Researcher: Which surface of the target, the regulatory protein RecX from Ectothiorhodospiraceae, does this nanobody cover?

The target is: MEREAEVREQAIRLLARREHSVRELAFKLTRRGVPEELADAVIARLAQEGLQSDARYAESWVRHRVEQGYGPLRIRAELRERGVADAVAGPALAEVERQIDWADLARQVWARRFGTAPADLRERARQQRYLERRGFAAGHIRQVMSAAAQPD

The starting nanobody is: EVQLLESGGGLVQPGGSLRLSCAASGFTLSNYAMSWVRQAPGKGPEWVSGIDEFGRLTYYADSVQGRFTISRDNSKNTLYLQMNSLRAEDTAVYYCARYSDDSYNVPGNLDGIDSRGQGTLVTVSS

Structure prediction before any mutation:
């Protein structure tokens, strides 16, 4: 059908620019006036063909957010809110974990934002809350705070 | 034509509050990630707060975390910034900004902004 072919072309142009989740692709098509049922059908076909992939989207999202200095807890929550199932998000994070050390990333983020050991308990709590908001796990934060307390 | 019109700025004492509004026209605001950006006199632009296109994730610069709240009203096509506990360093022209469809829509910096308004002045006098 001419309309289905037109929607498919729109979707392919979006995917050619970068990866999209099913949710984001559906969102962009429907805001352009594509009926939800048609968008869902086109996206399902593109996913079956391998042109759309939540798995590739998730890996792209993880790499992008790591570059912005976010930790795994925040990134997993973001993927969930963007419609990526936990079963897909978990492997995406695991793939990136083979290439980066989250505690080291947390230390880099801490150094860039603060760079100075906390002078008192209030400042320590503030530094910890910052790293928590960035999505680093308790173990990563403990490593950073322990290293900060033992400067050379 | 994409237009963003900020309002609600003014003179306020330290510790005071203001609510900024950004009326959008020419596009549906809730289809895009949005941010507030400010520019103090003689300074470069500084990202302040953002909200994703789904309206579920909100982001804040460290300098405003806990004091400012971003929100939107889809029925009015309007973005808001509630500013509490204002300080002299919050004095700036505040801009409403829209992110391009082509970005990952990650508020937190100025990359990917494709439109902004003319701004509204907030002055916090000590």
């Amino acid at each position: 059908m001419e309309r289905e072919a037109e929607v498919r072309e729109q979707a392919i142009r979006l995917l050619a620019r970068r990866e999209h989740s099913v949710r984001e692709l559906a969102f962009k098509l429907t805001r352009r006036g594509v009926p939800e049922e048609l968008a869902d059908a086109v996206i399902a076909r593109l996913a079956q063909e391998g042109l759309q992939s939540d798995a590739r989207y998730a890996e792209s999202w993880v790499r992008h957010r790591v570059e912005q200095g976010y930790g795994p807890l925040r990134i997993r929550a973001e993927l969930r809110e963007r419609g990526v199932a936990d079963a897909v998000a978990g492997p995406a994070l695991a793939e990136v974990e083979r290439q980066i050390d989250w505690a080291d990333l947390a230390r880099q983020v801490w150094a860039r934002r603060f760079g100075t050991a906390p002078a008192d308990l209030r400042e320590r709590a503030r530094q910890q809350r910052y790293l928590e908001r960035r999505g680093f796990a308790a173990g990563h934060i403990r490593q950073v705070m322990s290293a900060a307390a033992q400067p050379d | 034509e994409v237009q963003l019109l900020e309002s609600g700025g003014g003179l306020v004492q330290p510790g005071g509050s203001l609510r900024l509004s950004c009326a959008a026209s020419g596009f549906t605001l809730s289809n895009y990630a949005m941010s507030w950006v400010r520019q103090a006199p003689g300074k470069g632009p500084e990202w302040v707060s953002g909200i994703d296109e789904f309206g579920r994730l909100t982001y804040y610069a460290d300098s405003v975390q806990g004091r400012f709240t971003i929100s939107r009203d889809n029925s009015k096509n309007t973005l808001y910034l509630q500013m509490n506990s204002l300080r002299a360093e919050d004095t700036a022209v505040y801009y409403c900004a829209r992110y391009s469809d082509d970005s990952y829509n990650v508020p937190g910096n100025l990359d990917g902004i494709d439109s902004r308004g003319q701004g509204t002045l907030v002055t916090v006098s000590s």

Modeller: A mostly helical face, rich in arginine, with exposed aromatics such as target F27 and W61. All structures and binding effects here come from computed predictions rather than measurements. Numbering is sequential along each chain, not an antibody scheme. Each mutant changes the binder, starting from the parent, the best design so far.

Researcher: In binder CDR2, Y59 rests against target R74. In CDR3, D101 salt-bridges target R31 and makes a backbone hydrogen bond to target K28. True or false: Y59N with D101F would outperform the parent.

Modeller: False, it is predicted to underperform, with no reliable pose. Losing the charge pair or the tyrosine's packing could be responsible.

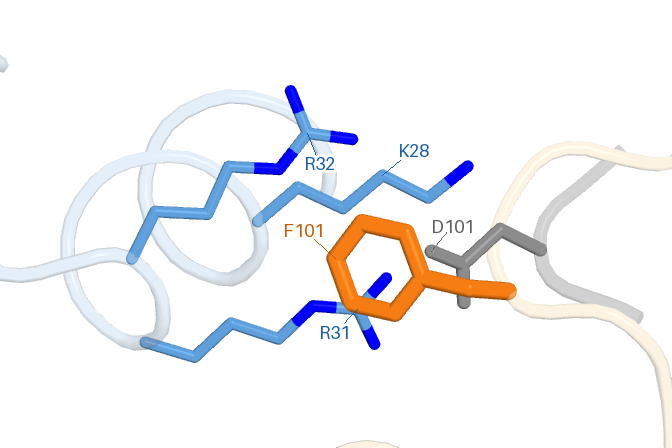
D101F is overlaid on the parent's pose near target K28, R31 and R32, with the old side chain gray, the new orange and target residues blue. These views use one predicted model apiece and draw its polar contacts as dashes; only those that persist from model to model count as bonds in the text.

Researcher: N31 in CDR1 touches target R31, hydrogen-bonding through its backbone. Binder E53 salt-bridges target R82, beside target F27 and E24. Up, down or flat after N31K and E53A?

Modeller: Down, in the prediction, and the placement is uncertain. Lysine may repel target R31, while alanine gives up a salt bridge.

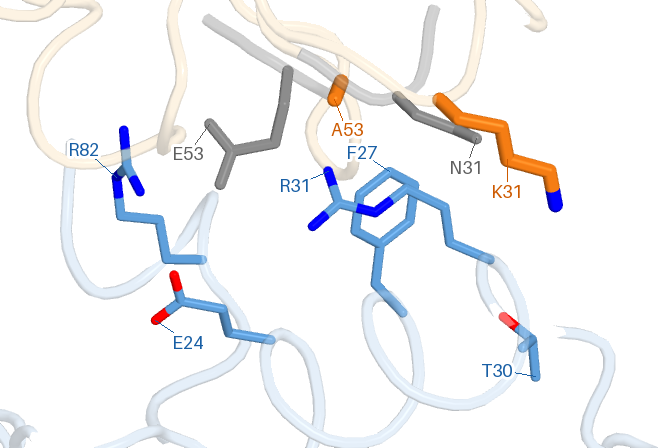
N31K and E53A appear with target E24, F27, R31 and R82.

Researcher: Binder S103 makes a backbone hydrogen bond to target R18, and V106 lies against target W61 and R65. Tell me whether S103W with V106L affects binding.

Modeller: It seems to: predicted binding weakens. No dependable pose emerges, so crowding by the larger side chains is only a guess.

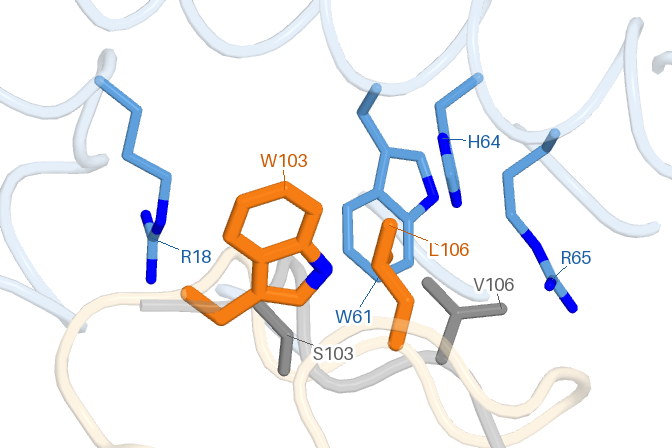
S103W and V106L appear with target R18, W61, H64 and R65.

Researcher: Binder E53 pairs with target R82, and D102 with target R17. Does E53R with D102L weaken binding?

Modeller: Yes, it is expected to, and the pose is unresolved. Removing acids and adding a positive charge probably suits this arginine-rich face poorly.

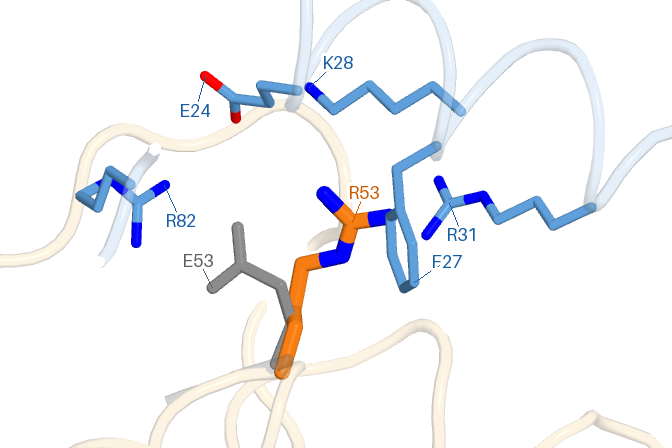
E53R is overlaid on the parent's pose near target E24, F27 and R82.

Researcher: Binder F54 sits against target R23, F27 and R82, while D101 pairs with target R31. If F54I with D101L were built, would it beat the parent?

Modeller: Probably not; it is predicted to fall short. Its contacts are unclear, but leucine cannot keep the salt bridge, and isoleucine may fit differently from a flat ring.

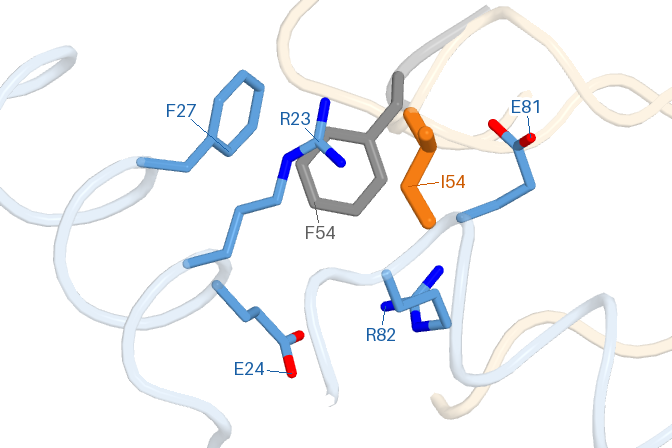
F54I is overlaid on the parent's pose near target R23, F27 and R82.

Researcher: Binder D102 pairs with target R17, and Y104 nestles among target R18, Y57, S60, W61 and H64. Which direction does binding move with D102Y and Y104Q?

Modeller: Downward, as modelled, without a trustworthy pose. The cost could be the lost charge, a polar glutamine in an aromatic patch, or both.

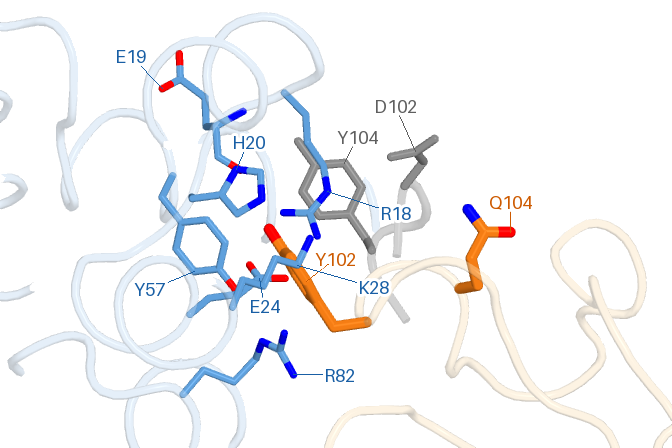
D102Y and Y104Q are overlaid on the parent's pose near target R18, E19 and Y57.

Researcher: Binder N31 has its backbone bond to target R31, and N105 grazes target E24. True or false: N31P with N105D would outperform the parent.

Modeller: False, it is expected to underperform, and cannot be placed reliably. Proline might distort CDR1, or aspartate might repel target E24.

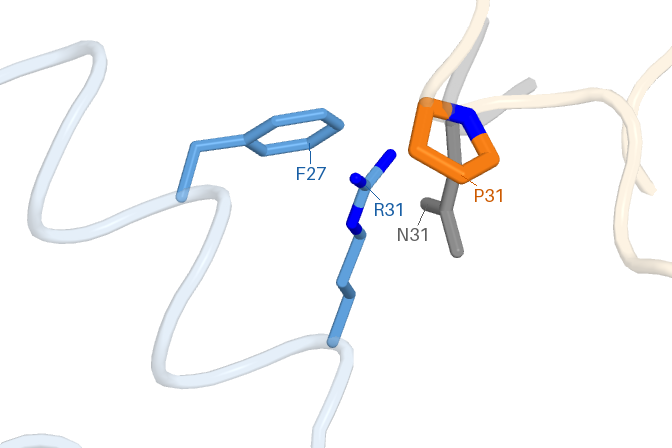
N31P appears with target F27 and R31.

Researcher: Binder Y104 and V106 both lean on the patch around target W61. Up, down or flat after Y104L and V106P?

Modeller: Up, by a large predicted margin, so this becomes the parent. L104 contacts target Y57, S60, W61 and H64, while P106 stays against target W61 and R65. Elsewhere, binder D52 gains a salt bridge to target R82, and D62 loses one to target R133. Proline may steady the loop while leucine preserves the nonpolar packing, but their contributions cannot be separated.

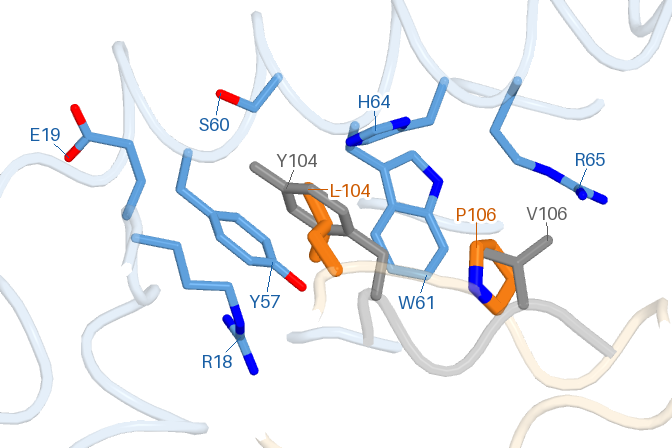
Y104L and V106P appear with target Y57, S60, W61, H64 and R65.

Researcher: Binder N105 now brushes target Q68, and G108 has no lasting contact. Tell me whether N105G with G108D affects binding.

Modeller: It seems to: computed binding improves, and both changes carry forward. D108 salt-bridges target R65 and R74 and hydrogen-bonds to target Y70, while G105 only skims target W61 and H64. The binder's D62 bridge returns and its D52 bridge goes. The new charge pairs plausibly outweigh repulsion from nearby target E78, and glycine may help the loop turn.

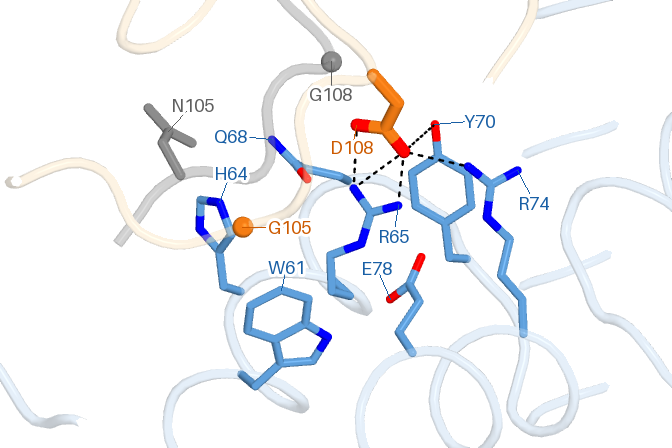
N105G and G108D appear with target W61, R65, Y70, R74 and E78.

Researcher: Binder F54 still meets target R23, F27 and R82, and P106 meets target W61 and R65. Does F54W with P106V weaken binding?

Modeller: Yes, the prediction says it does. W54 additionally reaches target E24, and V106 keeps proline's partners, so the contacts do not explain the drop. Extra bulk or a looser loop might.

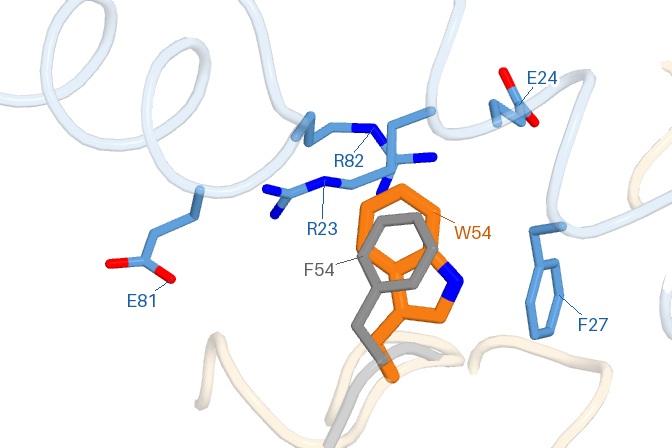
F54W appears with target R23, E24, F27 and R82.

Researcher: Binder F54 has those same partners, while G55 has no steady one. If F54Q with G55N were built, would it beat the parent?

Modeller: Most likely, yes; predicted binding improves, making this the parent. Q54 lies against target E24 and F27, and N55 hydrogen-bonds to the backbone of target E81. Binder D52 replaces E53 in pairing with target R82, D111 bonds to target Q68, and R56 loses both its bridge to target E81 and its unfavorable closeness to target R23. A more polar CDR2 may settle better on this charged surface.

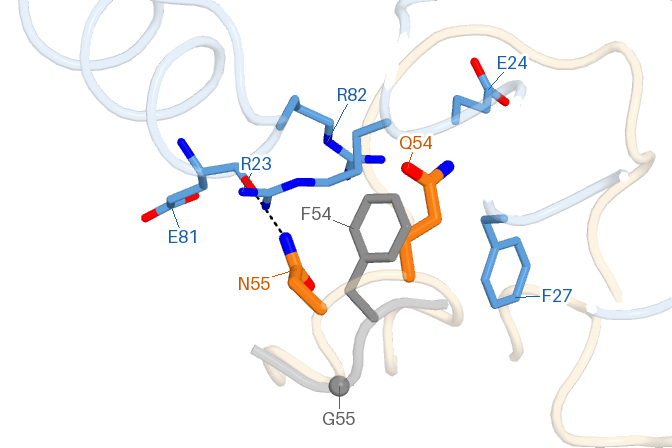
F54Q and G55N appear with target E24, F27, E81 and R82.

Researcher: Binder D101 bridges to target R31, with backbone bonds to target R18 and K28. P107 scarcely reaches target R82. True or false: D101Y with P107D would outperform the parent.

Modeller: False, it is predicted to do far worse, with no credible pose. Losing the salt bridge and a proline's rigidity together may unsettle CDR3.

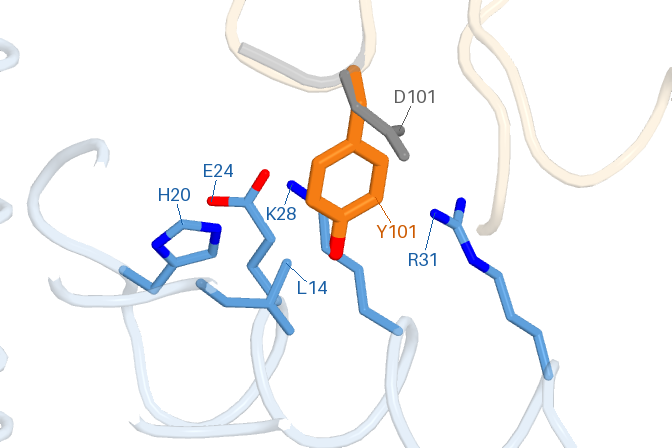
D101Y is overlaid on the parent's pose near target E24, K28 and R31.

Researcher: Binder D108 pairs with target R65 and R74, and D111 hydrogen-bonds to target Q68. Up, down or flat after D108I and D111I?

Modeller: Down, steeply, as computed. I108 rests on target Y70 and I111 on target Q68. Nonpolar contact apparently cannot replace the salt bridges and hydrogen bond.

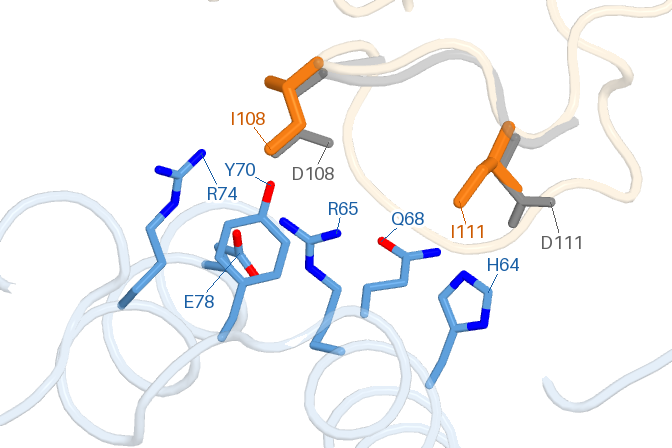
D108I and D111I appear with target R65, Q68, Y70 and R74.

Researcher: Binder E53 touches target F27 near the like-charged target E24, and N109 lightly brushes target R65 and Q68. Tell me whether E53A with N109D affects binding.

Modeller: It seems to: modelled binding weakens. A53 still touches target F27, and D109 takes over the bond to target Q68 from binder D111. Removing a repulsion ought to help, so the contacts leave this unexplained.

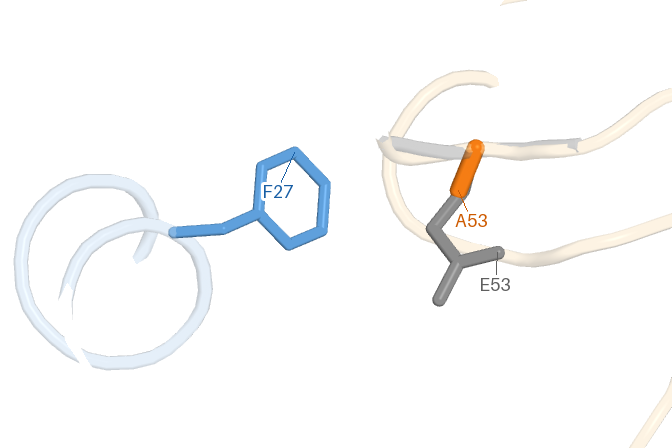
E53A appears with target F27.

Researcher: Binder N55 bonds to the backbone of target E81, while Y59 hardly meets target E81 and R82. Does N55Q with Y59R weaken binding?

Modeller: Yes, it is predicted to. Q55 loses steady contact, and R59 salt-bridges target E81 but sits near target R74. The longer amide probably misses the backbone, and repulsion between arginines may offset the new bridge.

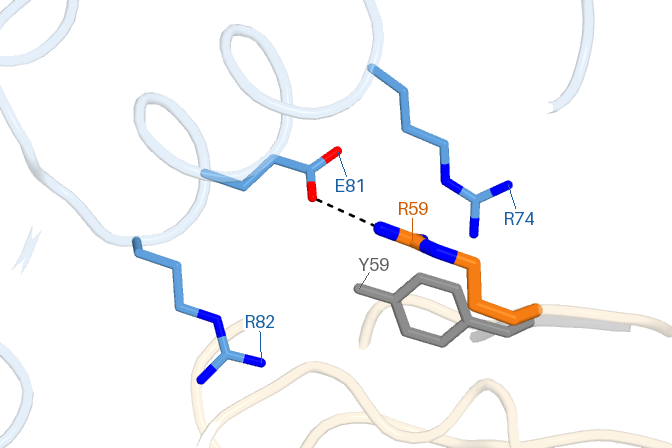
Y59R appears with target R74, E81 and R82.

Researcher: Binder L57 rests on target E81, and P106 on target W61 and R65. If L57I with P106F were built, would it beat the parent?

Modeller: Probably not; it is expected to fall far short. I57 keeps its contact, and F106 additionally reaches target E78 and R82. The ring may crowd those charged residues or the loop may need proline's shape, though isoleucine's branching could also matter.

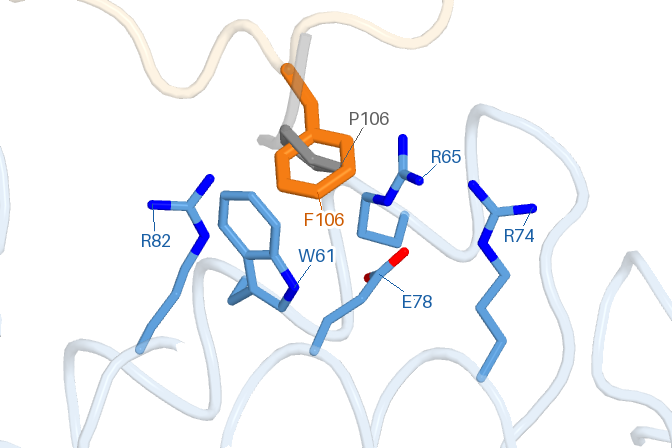
P106F appears with target W61, R65, E78 and R82.

Researcher: Binder N31 contacts target R31, and L104 contacts target R18, S60, W61 and H64. Which direction does binding move with N31Y and L104Y?

Modeller: Nowhere; predicted binding stays about flat, and the parent stays. Y31 adds a hydrogen bond to the backbone of target R31, while Y104 bonds to that of target E19 and touches target Y57. These bonds may merely repay the cost of shedding water, or the changes may cancel.

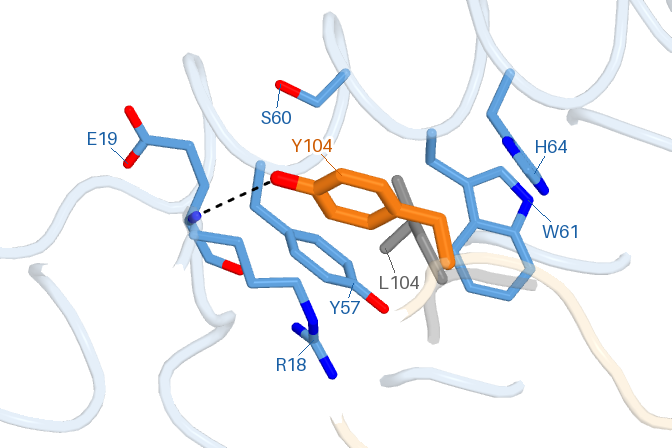
L104Y appears with target R18, E19, Y57, W61 and H64.

Researcher: Binder S30 grazes target F27, and P106 sits on target W61 and R65. True or false: S30V with P106M would outperform the parent.

Modeller: False, it is computed to underperform. V30 makes no stable contact, while M106 keeps proline's partners and adds target E78. Methionine may leave the loop less ordered, though valine could share the blame.

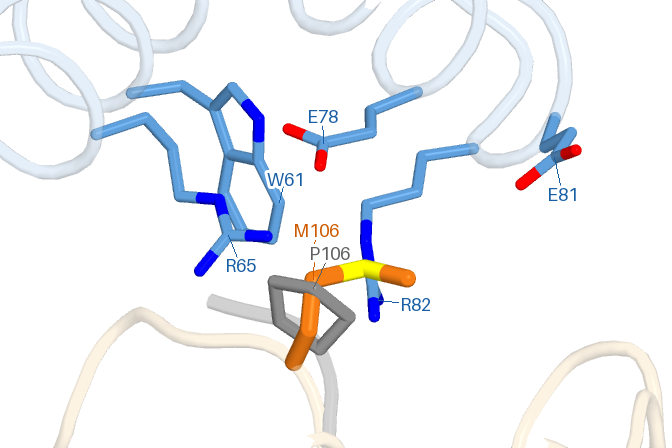
P106M appears with target W61, R65 and E78.

Researcher: Which design comes out best overall?

Modeller: The one carrying F54Q, G55N, Y104L, N105G, V106P and G108D. It is predicted to bind far better than the start, with a confidently modelled interface.

Its sequence is: EVQLLESGGGLVQPGGSLRLSCAASGFTLSNYAMSWVRQAPGKGPEWVSGIDEQNRLTYYADSVQGRFTISRDNSKNTLYLQMNSLRAEDTAVYYCARYSDDSLGPPDNLDGIDSRGQGTLVTVSS

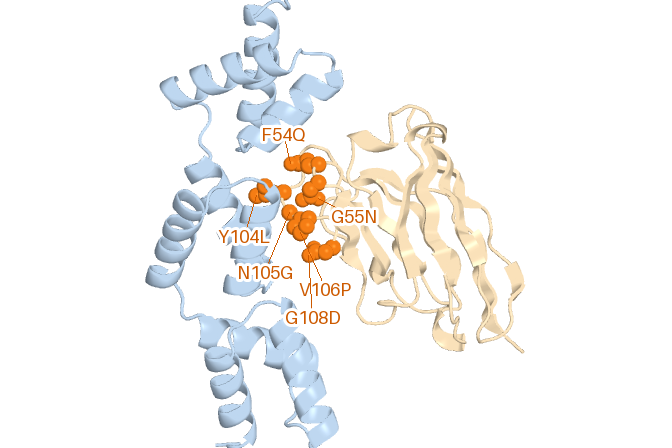
The final complex shows the target in pale blue, the binder in pale orange and side chains that differ from the start as orange spheres.

Researcher: What does this target want from a binder?

Modeller: The changes came in pairs, so lessons about single positions are inferences. The predictions favor acids facing its arginines: binder D101 at target R31, D102 at target R17, D108 at target R65 and R74, D52 at target R82, and framework D62 at target R133.

Around target W61, they favor leucine or tyrosine at binder position 104 and a compact, rigid proline at 106. They also favor short polar side chains placed for hydrogen bonds, with binder N55 at the backbone of target E81 and D111 at target Q68. Binder position 54 need not be aromatic, since glutamine serves against target F27.

They disfavor trading the CDR3 acids for nonpolar or aromatic residues, lengthening binder N55, replacing binder P106 with something bulkier, and placing positive charges beside target arginines. Extra contacts alone are a poor guide, as several mutants touch more of the target yet are predicted to bind less well.